Editing a nanobody against an antibiotic biosynthesis monooxygenase

The target is an antibiotic biosynthesis monooxygenase from unclassified Gammaproteobacteria.

Target sequence: MTVVLEGYIRVPPNEIKTLRYKLQAHIEQTLDEESCLAFEVTQDDHDPGVFHVFEKFVDEEAFNAHQARIKVSEWGAVSKNVIRFYCKRREA

Starting nanobody, numbered sequentially along the chain: QVQLVESGGGLVQPGGRLRLSCAASGFAVNDAQMQWYRQSPGTERELVAAINPNGPYTDYGDSVKGRFTISRDNAKTTVYLEMNSLKPEDTATYYCSAFRDGRIYWGRGTQVTVSS

Folding the sequences together gives this model.
């Protein structure tokens, strides 16, 4: 069963530039993971502090491993102040 | 293991105020995004307030902005929701929630009823 995580993050106004600058590297690193099937992060058209997120991993173990890596990564450090609104589901 | 226990709900008159508490165990409240959701019968659960893992960044649902305040006390491992200028539309079951390591945890809820 694949794992899908979908939603958005809200970024403090004074941190948007830094987060955008680091975002591309985060996306590339995540997509280099063999067990990552999709990883999309896009800034909202109307609210510059909102970024829409879509993630898909081969299974729960892969998703949990990704979460553990993020927690200690540079992305984890620069994104520590965001607020996350995610739904997680399983798909066949 | 993670547990979230809400308290402080009750019956209050319109224009009144109430303070909800969420006692957390099994994790440090500054290691998780903490949040309050509410649900009325026949509706979907809606976001009330959220606070980032390391404070102080907060976000609120449009209907409660300016009236409700989320906060936390790391030493007491407790999250609060201060509710002012309460309206009948605020009547709902209020749930404490934690988002941590890609997982969402829920409390059992506490009832808030705003009525004359």
């Amino acid at each position: 069963m694949t794992v899908v995580l979908e939603g958005y993050i809200r970024v403090p106004p004074n941190e948007i530039k830094t987060l955008r600058y680091k975002l591309q590297a985060h996306i590339e690193q995540t997509l280099d993971e063999e067990s990552c099937l999709a990883f999309e992060v896009t800034q909202d058209d109307h609210d510059p502090g909102v970024f829409h997120v879509f993630e898909k991993f081969v299974d729960e173990e892969a998703f949990n491993a990704h979460q553990a890596r993020i927690k200690v990564s540079e992305w984890g450090a620069v994104s520590k102040n965001v607020i996350r609104f995610y739904c997680k589901r399983r798909e066949a | 293991q993670v547990q979230l226990v809400e308290s402080g709900g009750g019956l209050v008159q319109p224009g009144g105020r109430l303070r909800l508490s969420c006692a957390a165990s099994g994790f440090a409240v500054n290691d998780a995004q903490m949040q309050w959701y509410r649900q009325s019968p026949g509706t979907e659960r809606e976001l009330v307030a959220a606070i980032n893992p390391n404070g102080p960044y907060t976000d609120y649902g449009d209907s409660v902005k300016g009236r409700f305040t989320i906060s936390r006390d790391n030493a007491k491992t407790t999250v609060y929701l201060e509710m002012n200028s309460l309206k009948p539309e605020d009547t709902a079951t209020y749930y404490c929630s934690a988002f941590r390591d890609g997982r969402i945890y829920w409390g059992r809820g506490t009832q808030v009823t705003v009525s004359s």

Every structure and binding outcome here is a computed prediction, and none comes from an experiment.

Step 1. We begin with two edits in the binder's CDR2, I51A and N52Q. Ile51 only grazes target Ile83, while Asn52 rests against target Asn81 and hydrogen bonds to it. All told, the variant is predicted to bind more weakly. It has no reliably modelled pose, so its contacts are unknown. Alanine may support the loop less well, or glutamine may be too long, but the effects cannot be separated. The starting design remains the parent sequence, the best so far and the base for the next edit.

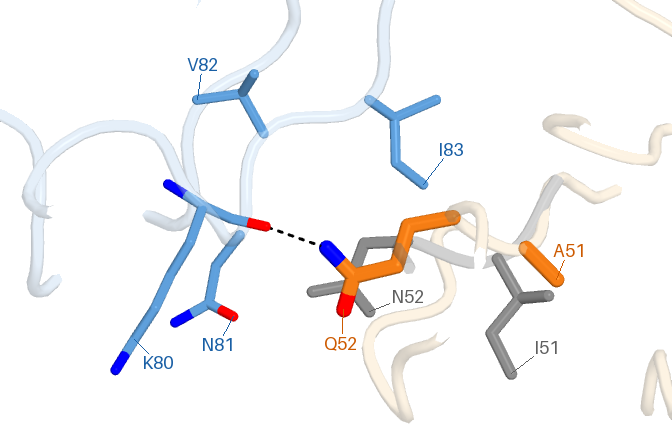
I51A and N52Q, with old side chains in gray, new ones in orange, and target Lys80, Asn81, Val82 and Ile83 in blue. Each close-up shows one of several predicted models, with close polar atoms joined by dashes; the text counts only contacts that most of the models share.

Step 2. G55S gives a small polar side chain to a CDR2 position with no steady target contact. When binding is computed, the edit neither helps nor hurts. Ser55 brushes target Asn81, and binder Asn52 trades its earlier hydrogen bond for bonds to the backbone of target Lys80, Asn81 and Val82. The exchange appears to be about even, and the edit is not kept.

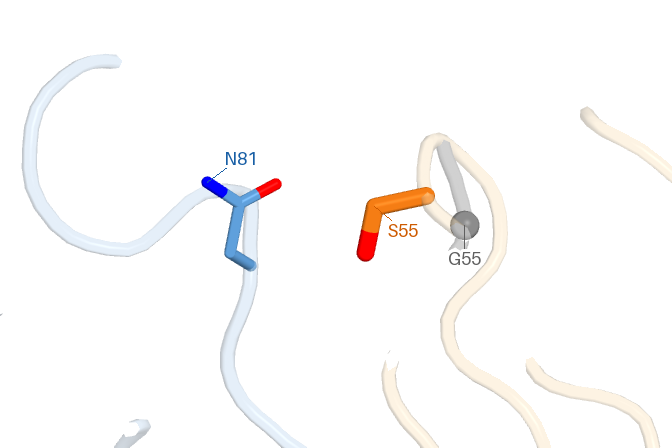
G55S beside target Asn81.

Step 3. Y57H and D59T change CDR2 together. Tyr57 lies against target Pro12 and Ile83, and Asp59 forms a salt bridge with target Arg10. The variant is expected to lose affinity, and it cannot be placed on the target with confidence. Histidine offers less nonpolar surface than tyrosine, and threonine has no charge to pair with arginine, so either edit could be responsible. Both are dropped.

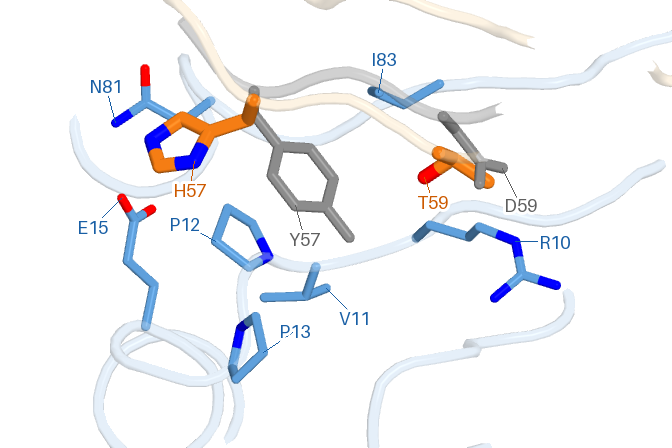
Y57H and D59T, with target residues including Arg10, Pro12 and Ile83.

Step 4. A50E is paired with N52Q, again in CDR2. Ala50 sits against Ile83 and Phe85 on a target strand, and Asn52 hydrogen bonds to target Asn81. What the pair does to predicted binding is weaken it greatly. No dependable pose emerges. Burying a carboxylate against hydrophobic side chains is probably costly, although the glutamine may share the blame. The parent sequence stands.

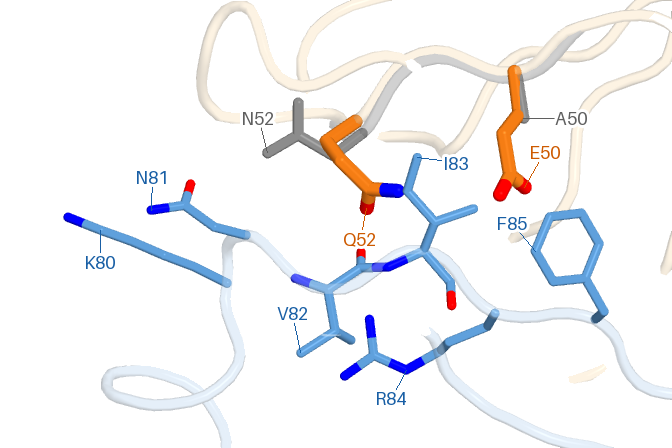
A50E and N52Q laid onto the parent's pose, along target Lys80 through Phe85.

Step 5. A50Y, on its own, puts an aromatic ring where the binder's methyl group meets target Ile83 and Phe85. All told, this variant is predicted to bind far more weakly, and it is set aside. Its placement is uncertain, but size is a likely cause. An aromatic ring generally suits a hydrophobic patch only if there is room, and a tight gap here would exclude both tyrosine and glutamate.

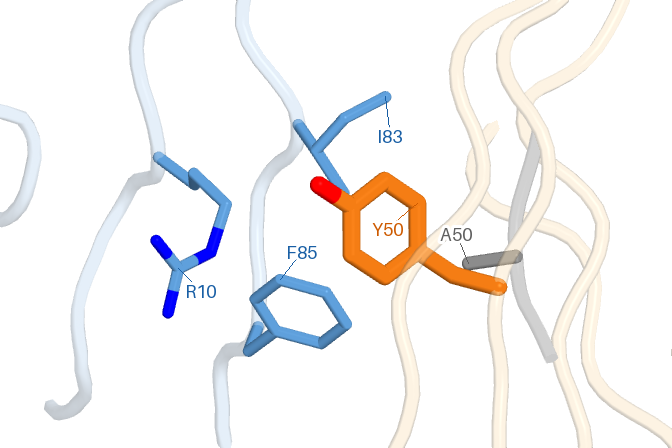
A50Y with target Arg10, Ile83 and Phe85.

Step 6. P53R replaces a CDR2 proline that lightly touches target Lys80 and Val82. Evaluated computationally, the edit hurts binding and leaves no trustworthy pose. Proline may be holding the loop in a useful shape, and arginine would also bring positive charge near target Lys80. Pro53 stays.

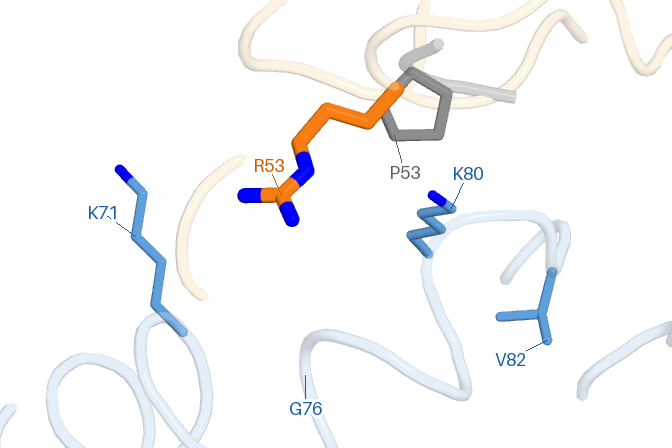
P53R with target Lys71, Gly76, Lys80 and Val82.

Step 7. D101L takes us to CDR3, where Asp101 makes a salt bridge with target Lys71. The variant is expected to lose affinity. Its contacts cannot be assigned with confidence, but leucine cannot pair with a lysine's charge, and it plausibly gains nothing to offset that loss. The edit is discarded.

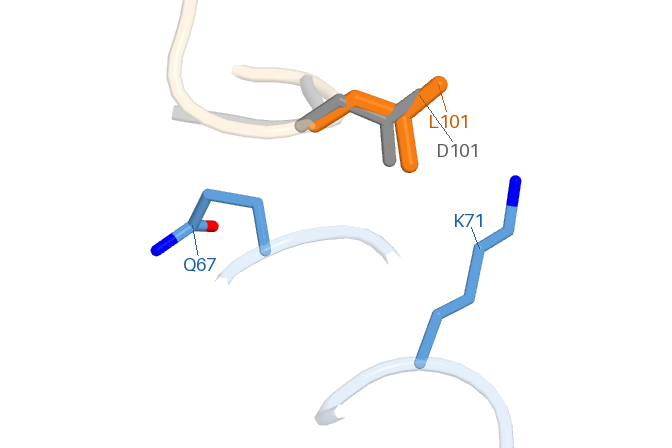
D101L laid onto the parent's pose, near target Gln67 and Lys71.

Step 8. N52D turns the binder amide that hydrogen bonds to target Asn81 into a carboxylate of nearly the same shape. What this does to modelled binding is weaken it sharply, with no convincing pose left. Since size hardly changes, the likely cause is the new charge or the lost hydrogen bond donor. Aspartate would be a poor neighbour for the backbone carbonyls of the target loop. The parent sequence keeps Asn52.

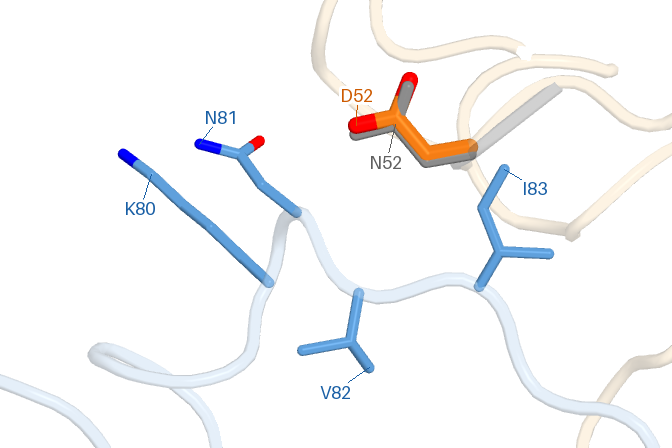
N52D laid onto the parent's pose, beside target Lys80, Asn81, Val82 and Ile83.

Step 9. T58W places a large ring at a CDR2 position that makes no lasting contact with the target. All told, the variant binds more weakly in the prediction and is not kept. No reliable pose is found, and the contacts do not explain the loss. Tryptophan might disturb the binder's own structure between Tyr57 and Asp59.

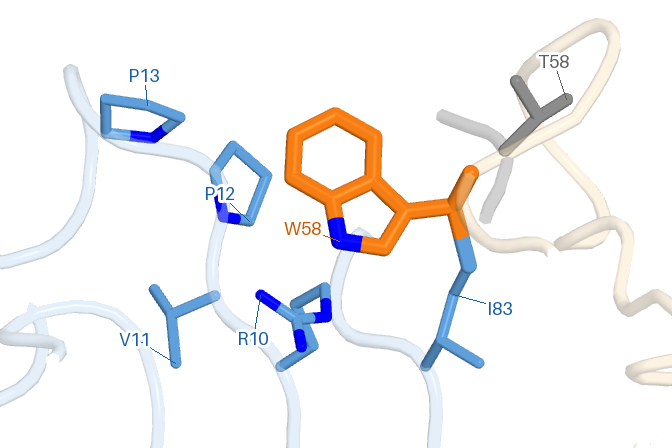
T58W with target Arg10 through Pro13 and Ile83.

Step 10. G102R adds a long, positive side chain to CDR3, where Gly102 just reaches target Leu5, Phe63, Gln67 and Lys88. When binding is computed, the edit hurts it. The resulting pose is too uncertain to read. Arginine may be poorly matched to a partly hydrophobic site that already has a lysine beside it. The parent sequence is unchanged.

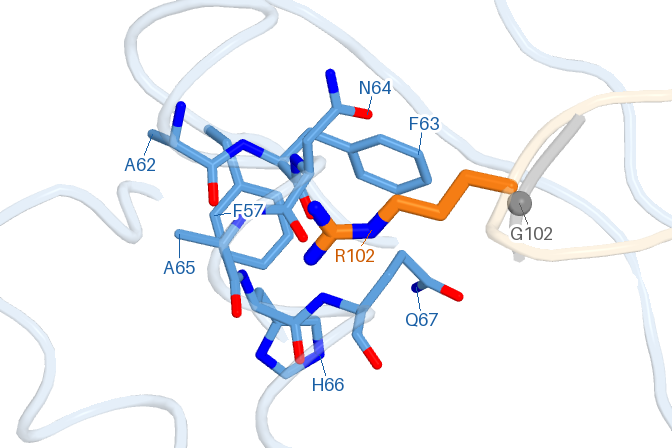
G102R laid onto the parent's pose, with target Phe57 and Ala62 through Gln67.

Step 11. D101W puts tryptophan in place of the binder aspartate that pairs with target Lys71. The variant is expected to lose affinity, and it has no well-defined pose. Both an aliphatic and an aromatic replacement now fall short, which suggests that, in this parent sequence, hydrophobic bulk does not make up for the salt bridge. Asp101 stays.

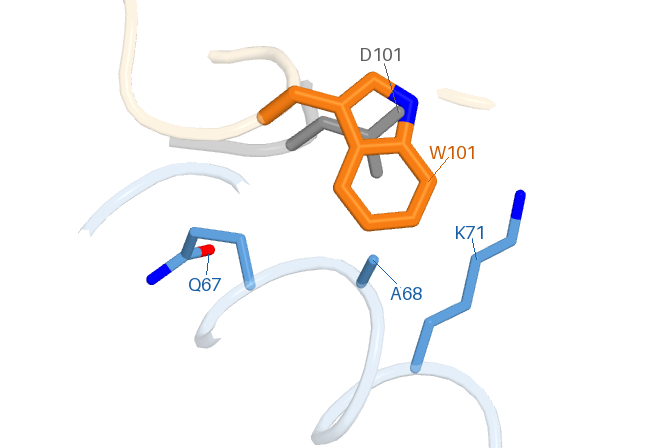
D101W with target Gln67, Ala68 and Lys71.

Step 12. G55S and G102Y replace two binder glycines. Gly55 has no steady partner, and Gly102 skims target Leu5, Phe63, Gln67 and Lys88. What the pair does to predicted binding is strengthen it greatly, and the variant becomes the parent sequence. Tyr102 nestles against target Leu5, Phe63, Gln67, Tyr86 and Lys88 and hydrogen bonds to Gln67. Ser55 and Asn52 behave as in step 2. Binder Phe99 loses its contact with target Arg84, and Asp101 loses its salt bridge with target Lys71, so that bridge is apparently dispensable here. Because G55S alone makes little difference, the tyrosine probably supplies the gain, though it is not tried without the serine. Its neutral ring seems to fill a space between the target's helix and strands that glycine leaves empty and arginine does not suit.

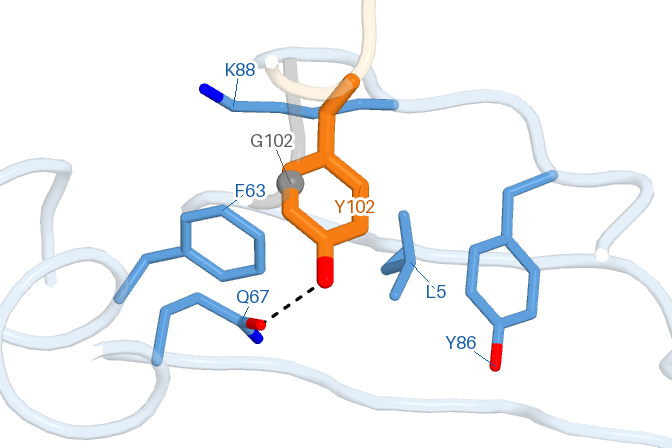
G102Y among target Leu5, Phe63, Gln67, Tyr86 and Lys88.

Step 13. N52M replaces the binder asparagine, which now leans on target Asn81 and hydrogen bonds to the backbone of Lys80, Asn81 and Val82. All told, the variant is predicted to bind far more weakly, and no credible pose remains. Methionine cannot reproduce those bonds, and its long, flexible chain may fit poorly against the loop. The edit is dropped.

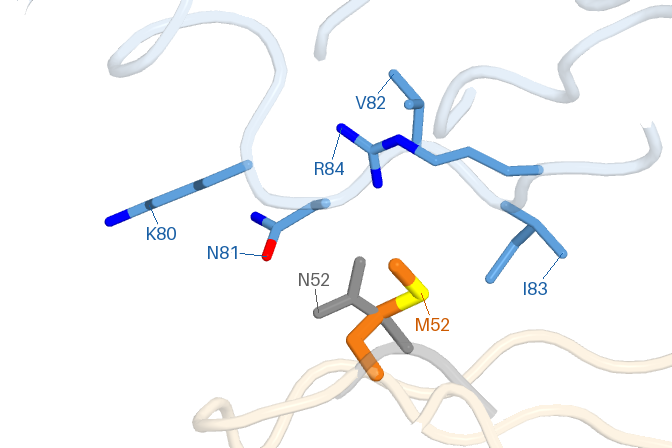
N52M beside target Lys80 through Arg84.

Step 14. Y57H is now made alone. In the current parent sequence, Tyr57 spreads across target Arg10, Val11, Pro12 and Ile83. Evaluated computationally, the edit hurts binding. His57 keeps Pro12 and Ile83 but no longer packs against Arg10 or Val11, so the smaller, more polar ring probably covers too little of this surface. The same edit may account for some of the loss in step 3. Tyr57 is retained.

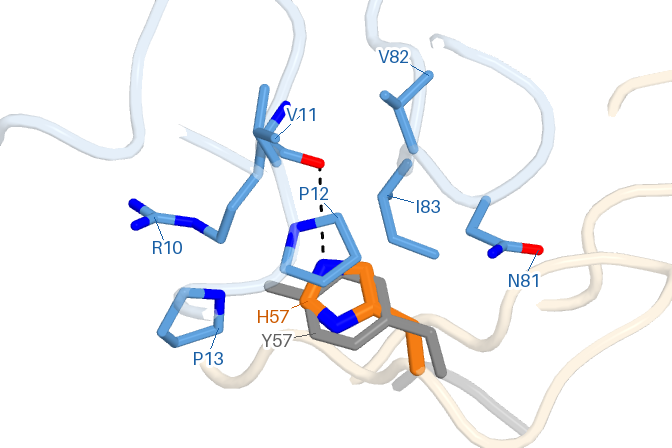
Y57H with target residues including Arg10, Val11, Pro12 and Ile83.

Step 15. S55T adds a methyl group to the binder serine that makes glancing contact with target Asn81. The variant is expected to lose affinity. Thr55 actually sits more fully against Asn81, so the contacts do not explain the result. A branched side chain may strain a turn that accepts glycine or serine. Ser55 stays.

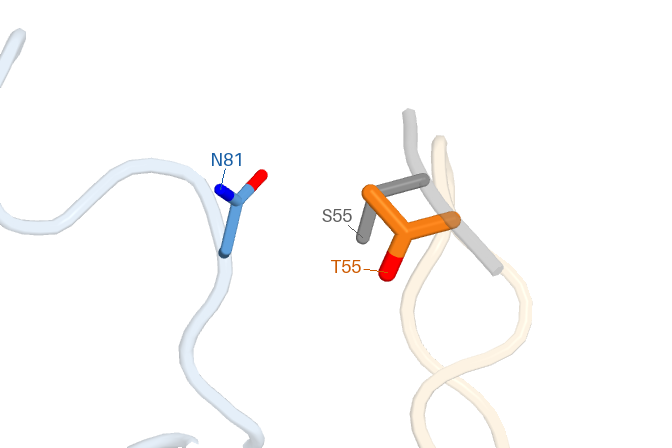
S55T beside target Asn81.

Step 16. P56G exchanges a rigid CDR2 residue with no steady target contact for a flexible one. What it does to modelled binding is strengthen it, and the edit joins the parent sequence. Gly56 has no steady contact either, but its neighbours gain some: Asn54 hydrogen bonds to target Asn81, Ser55 settles against the same residue, and Tyr57 reaches target Pro13. The likely explanation is that a freer backbone lets CDR2 fit the target more closely.

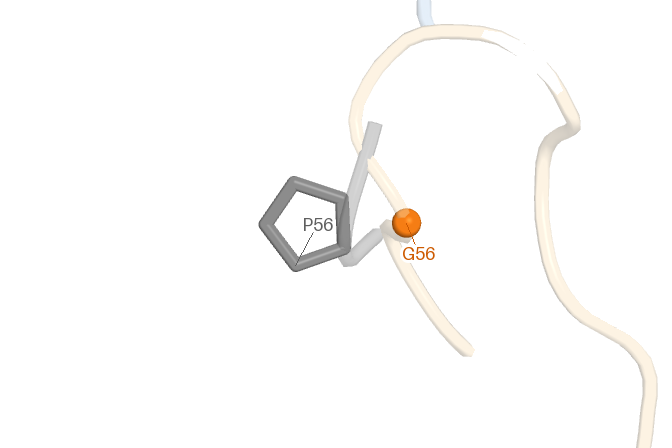
P56G, with no target residue near enough to be drawn.

Step 17. N52P puts proline in place of the binder asparagine, which here touches target Asn81 and hydrogen bonds to the backbone of Lys80 and Val82. All told, the variant is predicted to bind more strongly, and the edit is carried forward. Pro52 packs against target Asn81 and Ile83, while Tyr57 gains contact with target Asn81 and Tyr102 renews contact with target Lys88. The hydrogen bonds from position 52 disappear, as does the one from Asn54. Binder Gln33 and Ala50 also stop packing against target Arg84 and Phe85, respectively. Proline is compact, uncharged and rigid, so close fit and a steadier loop may repay these losses in a way that aspartate and methionine do not. The benefit could depend on Gly56, which those earlier variants lack.

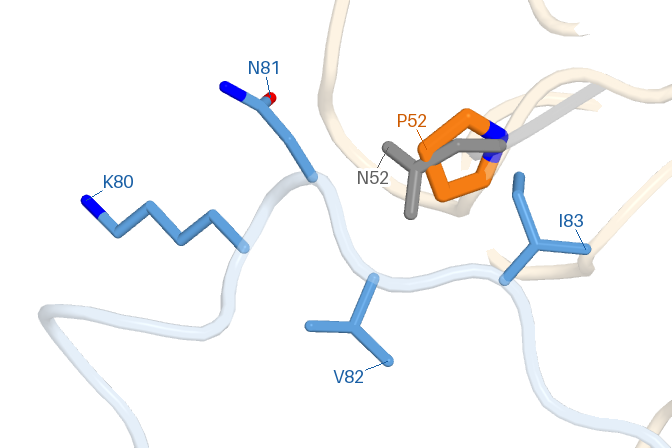
N52P beside target Lys80, Asn81, Val82 and Ile83.

The best design overall carries N52P, G55S, P56G and G102Y. It is predicted to bind far more strongly than the starting nanobody, and its interface is modelled with confidence.

Final sequence: QVQLVESGGGLVQPGGRLRLSCAASGFAVNDAQMQWYRQSPGTERELVAAIPPNSGYTDYGDSVKGRFTISRDNAKTTVYLEMNSLKPEDTATYYCSAFRDYRIYWGRGTQVTVSS

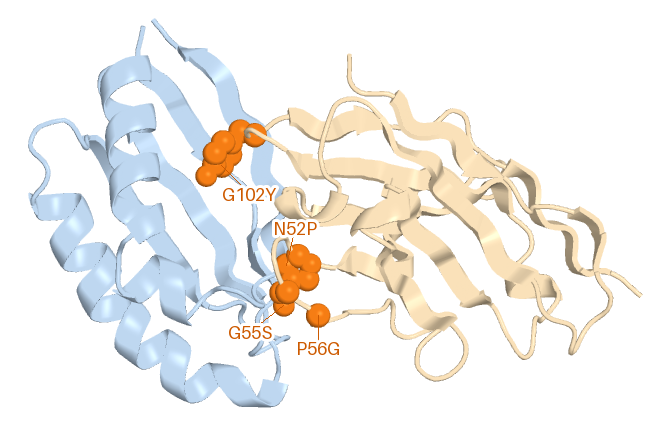
The whole final complex, with the target in pale blue, the binder in pale orange, and the side chains that differ from the start as orange spheres.

What does this target want from a binder? In CDR3, the predictions favor tyrosine at 102, a neutral aromatic residue that packs among target Leu5, Phe63, Tyr86 and Lys88 and hydrogen bonds to Gln67. Along the target strand from Ile83 to Tyr86, the favored design keeps a small Ala50 against Ile83, the hydrophobic framework residue Leu47 against Phe85, and Phe99 against Tyr86, while binder Gln33 hydrogen bonds to the backbone of target Arg84. Of these four binder positions, only 50 is tested by an edit.

In CDR2, the predictions favor compact, uncharged residues facing the target loop around Asn81. The best combination is proline at 52, a flexible glycine at 56, and serine at 55, which hydrogen bonds to Asn81 in the final model. They also favor the broad ring of Tyr57 over target Pro12 and Ile83. Asp59 keeps its salt bridge with target Arg10, although its contribution is never isolated.

The predictions weigh most heavily against bulk, and possibly charge, at binder position 50, and against aspartate or methionine at 52. They also disfavor arginine at 53 or 102, threonine at 55, histidine at 57, tryptophan at 58 and, at least in the starting design, large hydrophobic residues at 101.